Antibody Fv variants against a PqqD family protein

The target is a PqqD family protein of the HPr-rel-A system, from Nitrosomonadaceae.

Target sequence: MSTHSFWQSNNFQTLLIEDWGDEYTVFQPDSGKTHYLNQMSMHILSFLNQHSASVFDISSHLGEQFEQNSDKEFQQNIQKILYHLDALGLIKKVK

Starting Fv, with heavy (HC) and light (LC) chains each numbered sequentially: VH: EVTLKESGPALVKPTQTLTLTCTFSGFSLRKPLNGVGWIRQPPGKALEWLANITPLDIKEYNPSLKNRLTISKDTSKNQVVLTMTNMDPVDTATYYCARAIANGFDVWGQGTMVTVSS VL: DIQMTQSPSSLSASVGDRVTITCLASEDINLQLAWYQQKPGKAPKLLIYAASRLQSGVPSRFSGSGSGTDYTLTISSLQPEDFATYYCQQYNKYPWTFGGGTKVEIK

A model of the two together, with the target as the first chain:
């Protein structure tokens, strides 16, 4: 039984994204706003494209990609990023 | 400059397994947004999508070829590998790898012709 | 699966003609459509993405339009180098699917 919500990107394919090396600018046509995301946030956003996942799933895949332990501290950091992306309207909870 | 190149056998016998390697440069699967996909084209026919793989190892396959396809990546070598089991003469085609972005396939390899014949 | 029906399957036109190619999706693809150009013996080349956005380096005589299920590629003044086969492709849902192609021949 999952202890966390599942998340998915909002209309990811409509976003206009520019890679500046260390950061990304993400223009959201629906809102007319531009957001700045770091590499970790961008990985999470793109992972949720056409795919729903819990913080556990996201932590596991990020840990494998970056050769890091997927412990509770790492999961908590990812949860903070999820809340931030949700507040920006870039992702949503799914049932 | 982004480039991709397909390598593998030009001739495969029926029932054998095809292994194709895509070697690319100018981008990395360590960064988000960039994936690699495989597309094939039988002589004189339309393009057919086969599979995609993302930096965080999400894999998507054409369901019409279910259980025959496996895609994998080696991020350190800038390589993506496609295997296709139980080859048949109808699988004769040019096979392409391409960079998959959120908006389709923006850069393609030159393609490699694979003929399936005894 | 989303079927992409491309028409016409082939056409002949003169240099300077306005050419229009239509792509019909079996369901709403919300502008998630790309157009590719393929010359004989060569790999496809991305022309248009997001239904109407021109890929960098593509001549402005190419344009895309449409919404929902109906999409159009237009070449405003056909040039000799535009002799090719054109494919539409949806990326709204997996499996990603291509149209059957439109072969453009110069008269």

All structures and outcomes here are computed predictions, untested by experiment.

The first step changes HC Pro32 to Arg and HC Leu33 to Ile, both in CDR-H1. Once these are introduced, the Fv is predicted to become a far weaker binder. In the starting design, our first baseline, the proline nestles against target Tyr24, Gln39, Met42 and His43, and the leucine against Ile17, Tyr24 and Met42. The variant cannot be placed reliably, so there are no new contacts to read. A long, charged arginine plausibly fits this largely nonpolar patch badly, but either change could be responsible. Neither is kept.

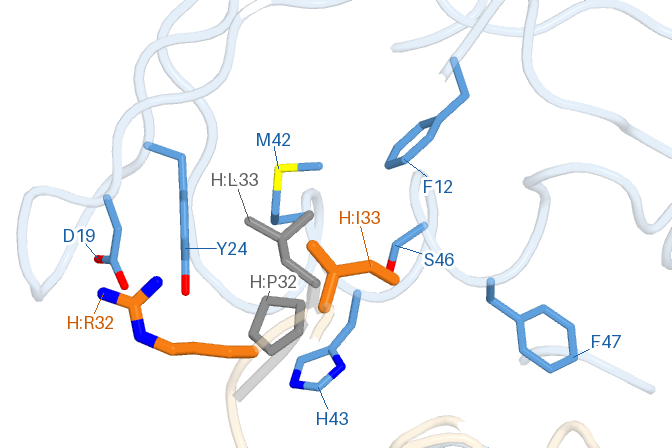
HC Pro32 to Arg and HC Leu33 to Ile, laid onto the baseline pose, with old side chains gray, new ones orange and target residues, including Tyr24, Met42 and His43, blue. Here and below, any dashes link polar atoms that lie close in one sampled model; the text counts only contacts that most of the models share.

Engineered into the baseline, LC Gln32 to Ala in CDR-L1 tightens predicted binding. Both side chains rest against target Gln13, and with alanine, nearby LC Asn30 gains a hydrogen bond to target Asn11. My reading is that a small residue lets the loop settle more comfortably against the target. This variant becomes the baseline.

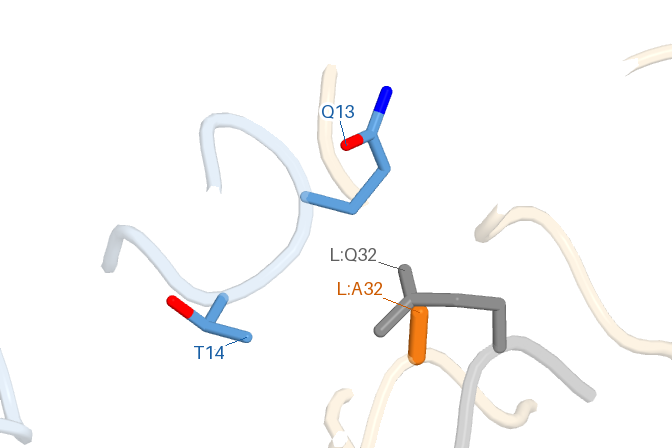
LC Gln32 to Ala, beside target Gln13 and Thr14.

From what the model says, LC Tyr94 to Glu in CDR-L3 likely diminishes binding. The tyrosine only grazes target Gln50, whereas the glutamate hydrogen bonds to it. Meanwhile, the backbone of LC Tyr91 loses its own bond to Gln50, and that of HC Leu56 gains one to target His61. The reshuffled bonds may not repay the cost of stripping water from a carboxylate. The tyrosine stays.

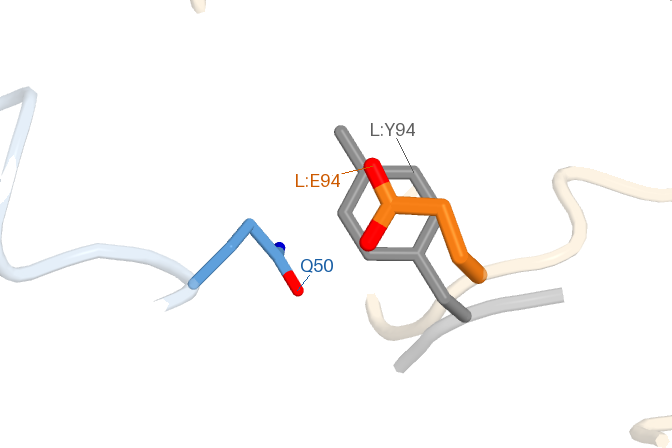
LC Tyr94 to Glu, beside target Gln50.

The Fv with HC Lys31 to Leu in CDR-H1 and LC Lys93 to Arg in CDR-L3 is expected to bind less tightly than the baseline. HC Lys31 forms a salt bridge with target Asp19, which leucine gives up to lean on target Gln39. At LC 93, lysine and arginine alike just brush target Gln50. The lost charge pair is the likelier cause, though this step cannot separate the changes. Both are dropped.

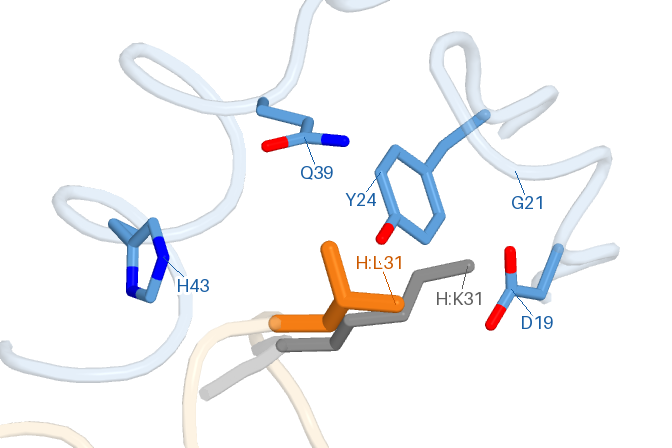
HC Lys31 to Leu, with target Asp19, Tyr24 and Gln39.

With HC Ile58 to Leu in CDR-H2, computed binding comes out stronger than for the baseline. The isoleucine lies against target Phe47, while the leucine meets target His51. Moving the branch one carbon outward may suit these rings better. However, HC Asn103 also loses a hydrogen bond to the backbone of target Gln13, so the contacts do not fully explain the gain. The leucine is carried forward.

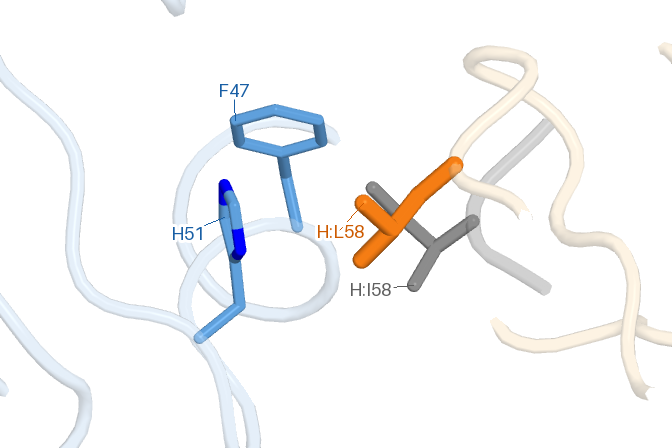
HC Ile58 to Leu, with target Phe47 and His51.

For HC Leu56 to Phe, also in CDR-H2, predicted affinity is far lower. The leucine fits among target His43, Phe47, His61, Leu62 and Gln65, all helical residues. Phenylalanine keeps His43, Phe47 and Leu62 but loses His61 and Gln65, and a new hydrogen bond from the HC Pro32 backbone to target Ser46 does not compensate. The rigid ring probably has the wrong shape for this hollow. The baseline is unchanged.

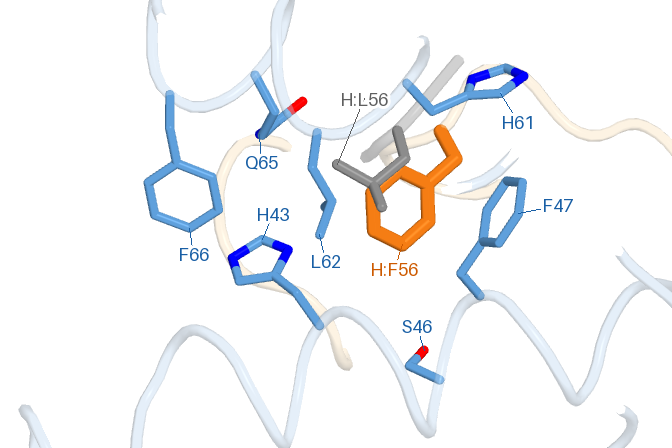
HC Leu56 to Phe, among target His43, Phe47, His61, Leu62 and Gln65.

Once HC Lys31 to Ser is introduced, the Fv becomes a weaker binder in the model. In this baseline the lysine both pairs with target Asp19 and hydrogen bonds to the backbone of Gly21. Serine, short and neutral, merely skims target Asp19, Tyr24 and His43. Hydrogen bonds appear from the HC Pro32 backbone to target Ser46 and from HC Asn103 to the target Gln13 backbone, but apparently they cannot replace the lysine's charge and reach. The lysine is retained.

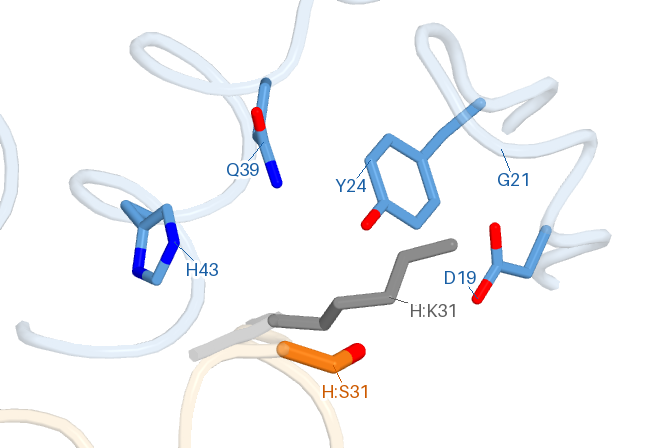
HC Lys31 to Ser, with target Asp19, Gly21, Tyr24 and His43.

Built into the baseline, LC Ala32 to His loosens predicted binding. Histidine keeps the contact with target Gln13 and even adds a hydrogen bond to it, but LC Tyr94 no longer rests on target Gln50. The extra bulk may disturb the neighbouring CDR-L3, costing more than the bond returns. Alanine stays.

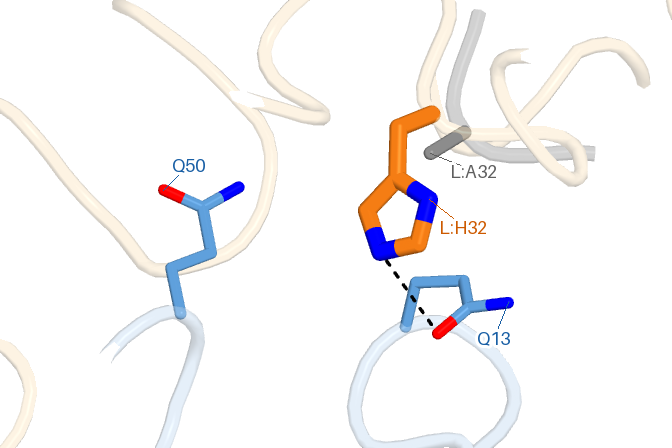
LC Ala32 to His, with target Gln13 and Gln50.

According to the model, HC Ala102 to Ile in CDR-H3 likely has little effect on binding. Either side chain sits against target Phe12, and the larger one finds no new partner, so its added nonpolar surface seems to go unused. The change is not kept.

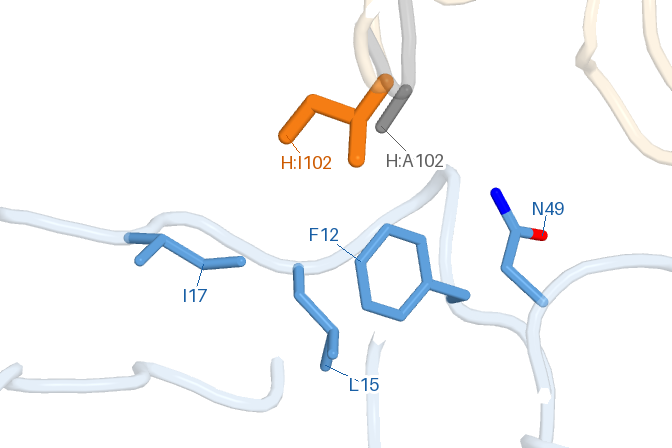
HC Ala102 to Ile, with target Phe12, Leu15, Ile17 and Asn49.

The Fv with HC Leu56 to Val is predicted to hold the target less tightly than the baseline. Valine still touches target Phe47 and Leu62 but no longer reaches His43, His61 or Gln65. Since both the smaller valine and the larger phenylalanine do worse, this site appears to select for leucine's length and shape as well as its nonpolar character. Leucine remains.

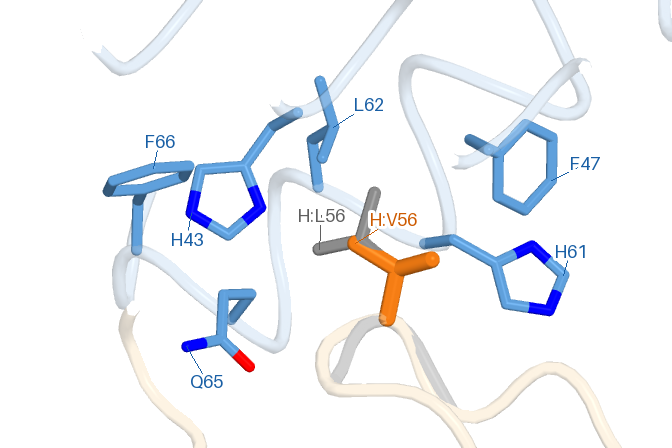
HC Leu56 to Val, among target His43, Phe47, His61, Leu62 and Gln65.

With LC Lys93 to Asn, modelled binding comes out about equal to the baseline. Both residues make only glancing contact with target Gln50, which suggests a peripheral position where the positive charge matters little. The baseline keeps its lysine.

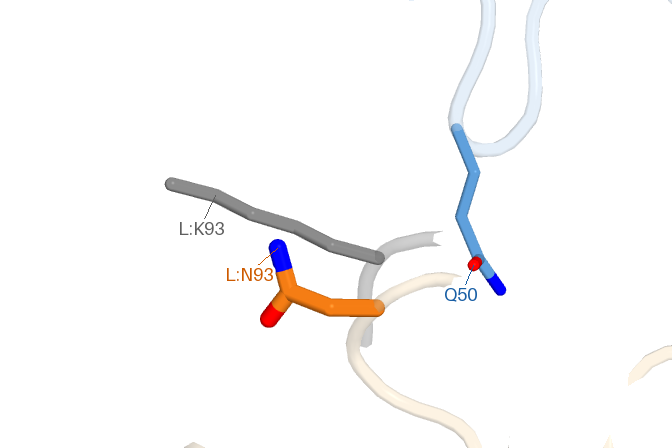
LC Lys93 to Asn, beside target Gln50.

For LC Ala32 to Leu, computed affinity is lower. Leucine still lies against target Gln13, but LC Arg53 in CDR-L2 loses its packing against target Leu16. Glutamine, histidine and leucine differ in chemistry, yet all trail alanine here, so size is the likely common problem. Alanine is again retained.

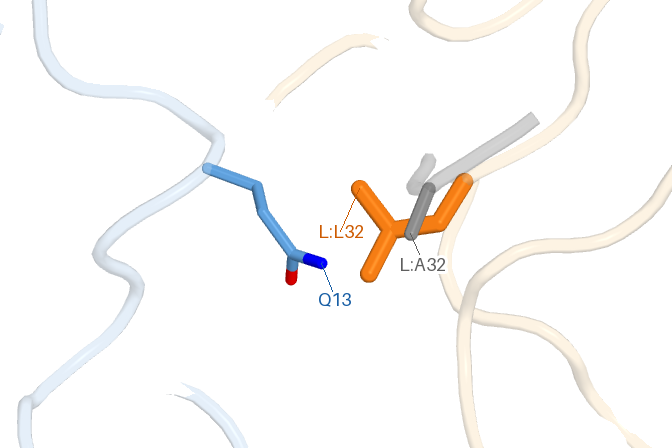
LC Ala32 to Leu, beside target Gln13.

Once HC Lys31 to Leu is introduced on its own, the Fv is predicted to bind more weakly. The salt bridge to target Asp19 and the hydrogen bond to the Gly21 backbone give way to faint contacts with target Tyr24, Gln39, His43 and Gln65. This change is therefore enough to do harm without LC Lys93 to Arg. Like serine, leucine cannot pair with the aspartate, which probably explains both results. The lysine stays.

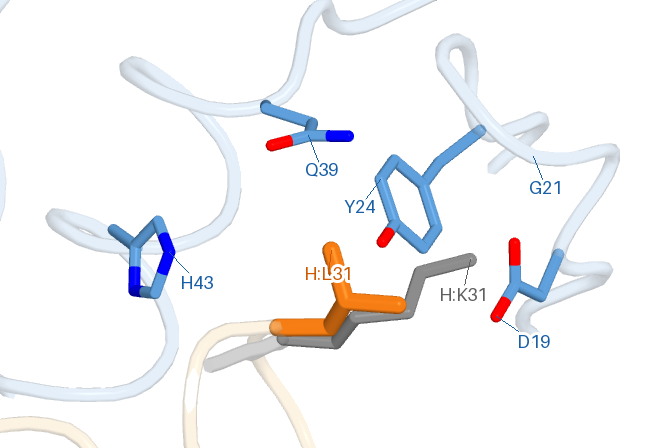
HC Lys31 to Leu, with target Asp19, Gly21, Tyr24, Gln39 and His43.

Engineered into the baseline together, HC Pro32 to Gln and LC Trp96 to Asn greatly loosen predicted binding. They remove both the proline ring seated against target Tyr24, Gln39, Met42 and His43 and the CDR-L3 indole that hydrogen bonds to target Gln50. The model finds no dependable arrangement for the complex, so I cannot say what the new residues do or which loss matters more. Neither change is kept.

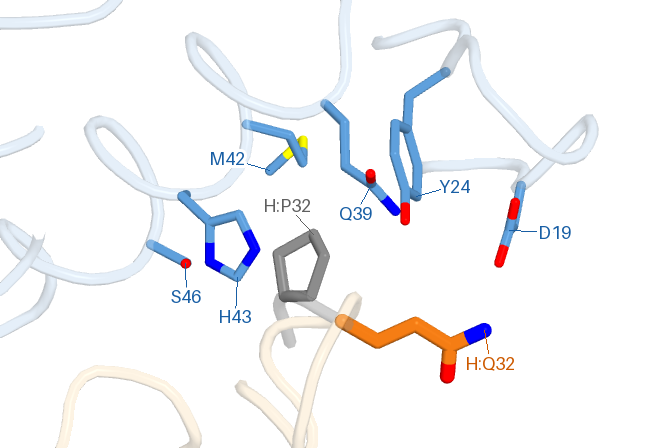
HC Pro32 to Gln, laid onto the baseline pose, with target Tyr24, Gln39, Met42 and His43.

From what the model says, HC Pro32 to Tyr with LC Trp96 to Gln likely diminishes binding severely. The same baseline contacts are at stake, and again the variant's position is too uncertain to interpret. Every larger replacement for HC Pro32 has come with a steep drop, which would fit a tight site or a loop that needs proline's rigidity, but each had a companion change. The baseline stands.

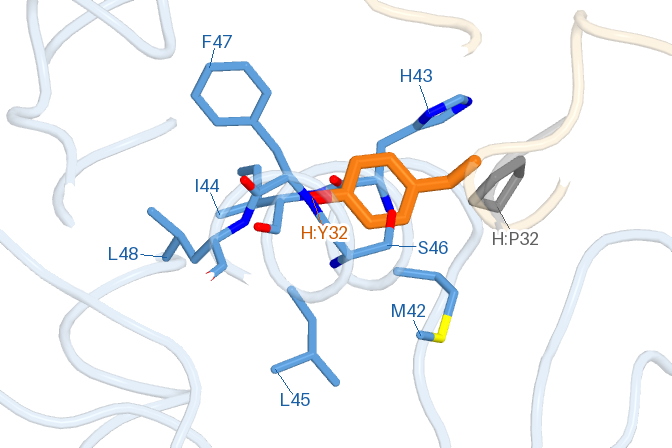
HC Pro32 to Tyr, laid onto the baseline pose, with target Met42, His43, Ser46 and Phe47.

With HC Ile101 to Tyr in CDR-H3 and LC Asn92 to Ser in CDR-L3, predicted binding comes out stronger than for the baseline. The isoleucine has no consistent target contact, while the tyrosine just reaches target Asp19. The asparagine grazes target Gln13 and Gln50, the serine only Gln50. Elsewhere, LC Arg53 gains a hydrogen bond to the backbone of target Thr14, and HC Ala102 eases away from target Phe12. Such light direct contacts explain little, and the benefit may come from a small reseating of the Fv. Neither change can be credited alone, and both enter the baseline.

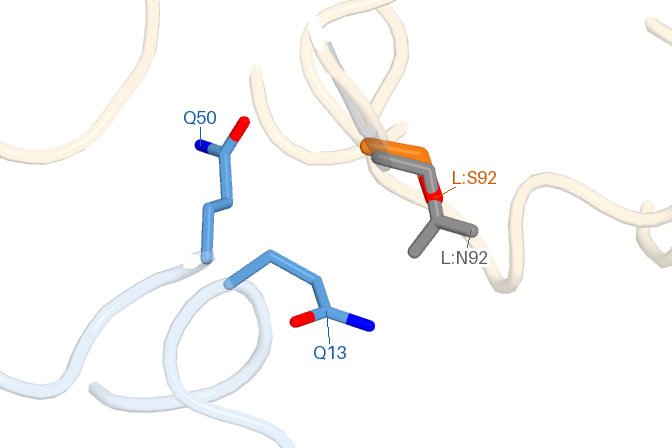
LC Asn92 to Ser, with target Gln13 and Gln50.

For HC Ala102 to Ile on this new baseline, predicted binding is about steady. The alanine now only brushes target Phe12 and Asn49, whereas isoleucine settles against target Ile17. That nonpolar contact brings no clear gain, so the position seems to tolerate either residue in both backgrounds. Alanine stays.

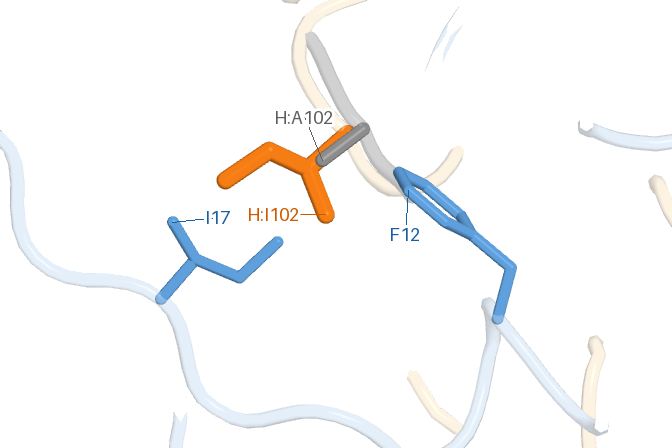
HC Ala102 to Ile, with target Phe12 and Ile17.

The best design overall carries HC Ile58 to Leu, HC Ile101 to Tyr, LC Gln32 to Ala and LC Asn92 to Ser. It is predicted to bind far better than the starting Fv, and its interface is modelled with confidence.

Final sequence: VH: EVTLKESGPALVKPTQTLTLTCTFSGFSLRKPLNGVGWIRQPPGKALEWLANITPLDLKEYNPSLKNRLTISKDTSKNQVVLTMTNMDPVDTATYYCARAYANGFDVWGQGTMVTVSS VL: DIQMTQSPSSLSASVGDRVTITCLASEDINLALAWYQQKPGKAPKLLIYAASRLQSGVPSRFSGSGSGTDYTLTISSLQPEDFATYYCQQYSKYPWTFGGGTKVEIK

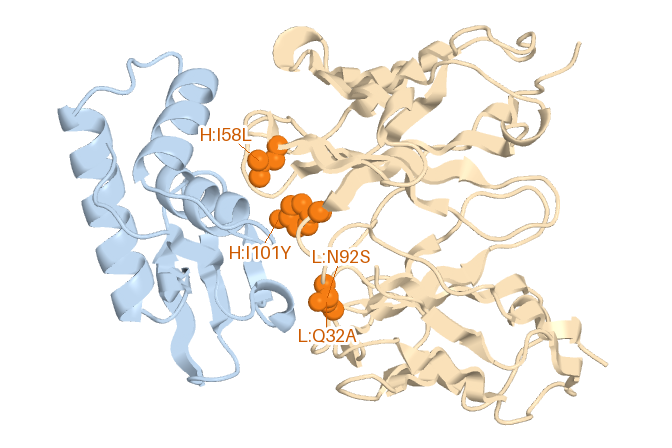
The whole final complex, with the target pale blue, the Fv pale orange and side chains that differ from the start as orange spheres.

On the heavy chain, the predictions favor closely fitted nonpolar side chains beside a salt bridge. HC Pro32 and HC Leu33 cover the patch around target Tyr24 and Met42, HC Leu56 fits among target His43, Phe47, Leu62 and Gln65, and HC Leu58 meets both target Phe47 and His51 in the final complex. HC 31 does best with a long, positive lysine reaching target Asp19.

On the light chain, they favor a small alanine at LC 32 against target Gln13, surrounded by hydrogen bonds: LC Asn30 to target Asn11 and Gln13, LC Arg53 to the backbone of target Thr14 and Leu15, and LC Trp96 and the LC Tyr91 backbone to target Gln50. LC Tyr94 also rests on that glutamine. HC Tyr101 and LC Ser92 are favored as a pair, while isoleucine at HC 102 and asparagine at LC 93 make little difference.

The predictions argue against bulk at LC 32, a neutral residue at HC 31, phenylalanine or valine at HC 56, and glutamate at LC 94. They also strongly disfavor the tested replacements of HC Pro32 together with HC Leu33 or LC Trp96. An added hydrogen bond does not by itself improve predicted binding on this surface, so judge each change by what its neighbours lose as well as by what it gains.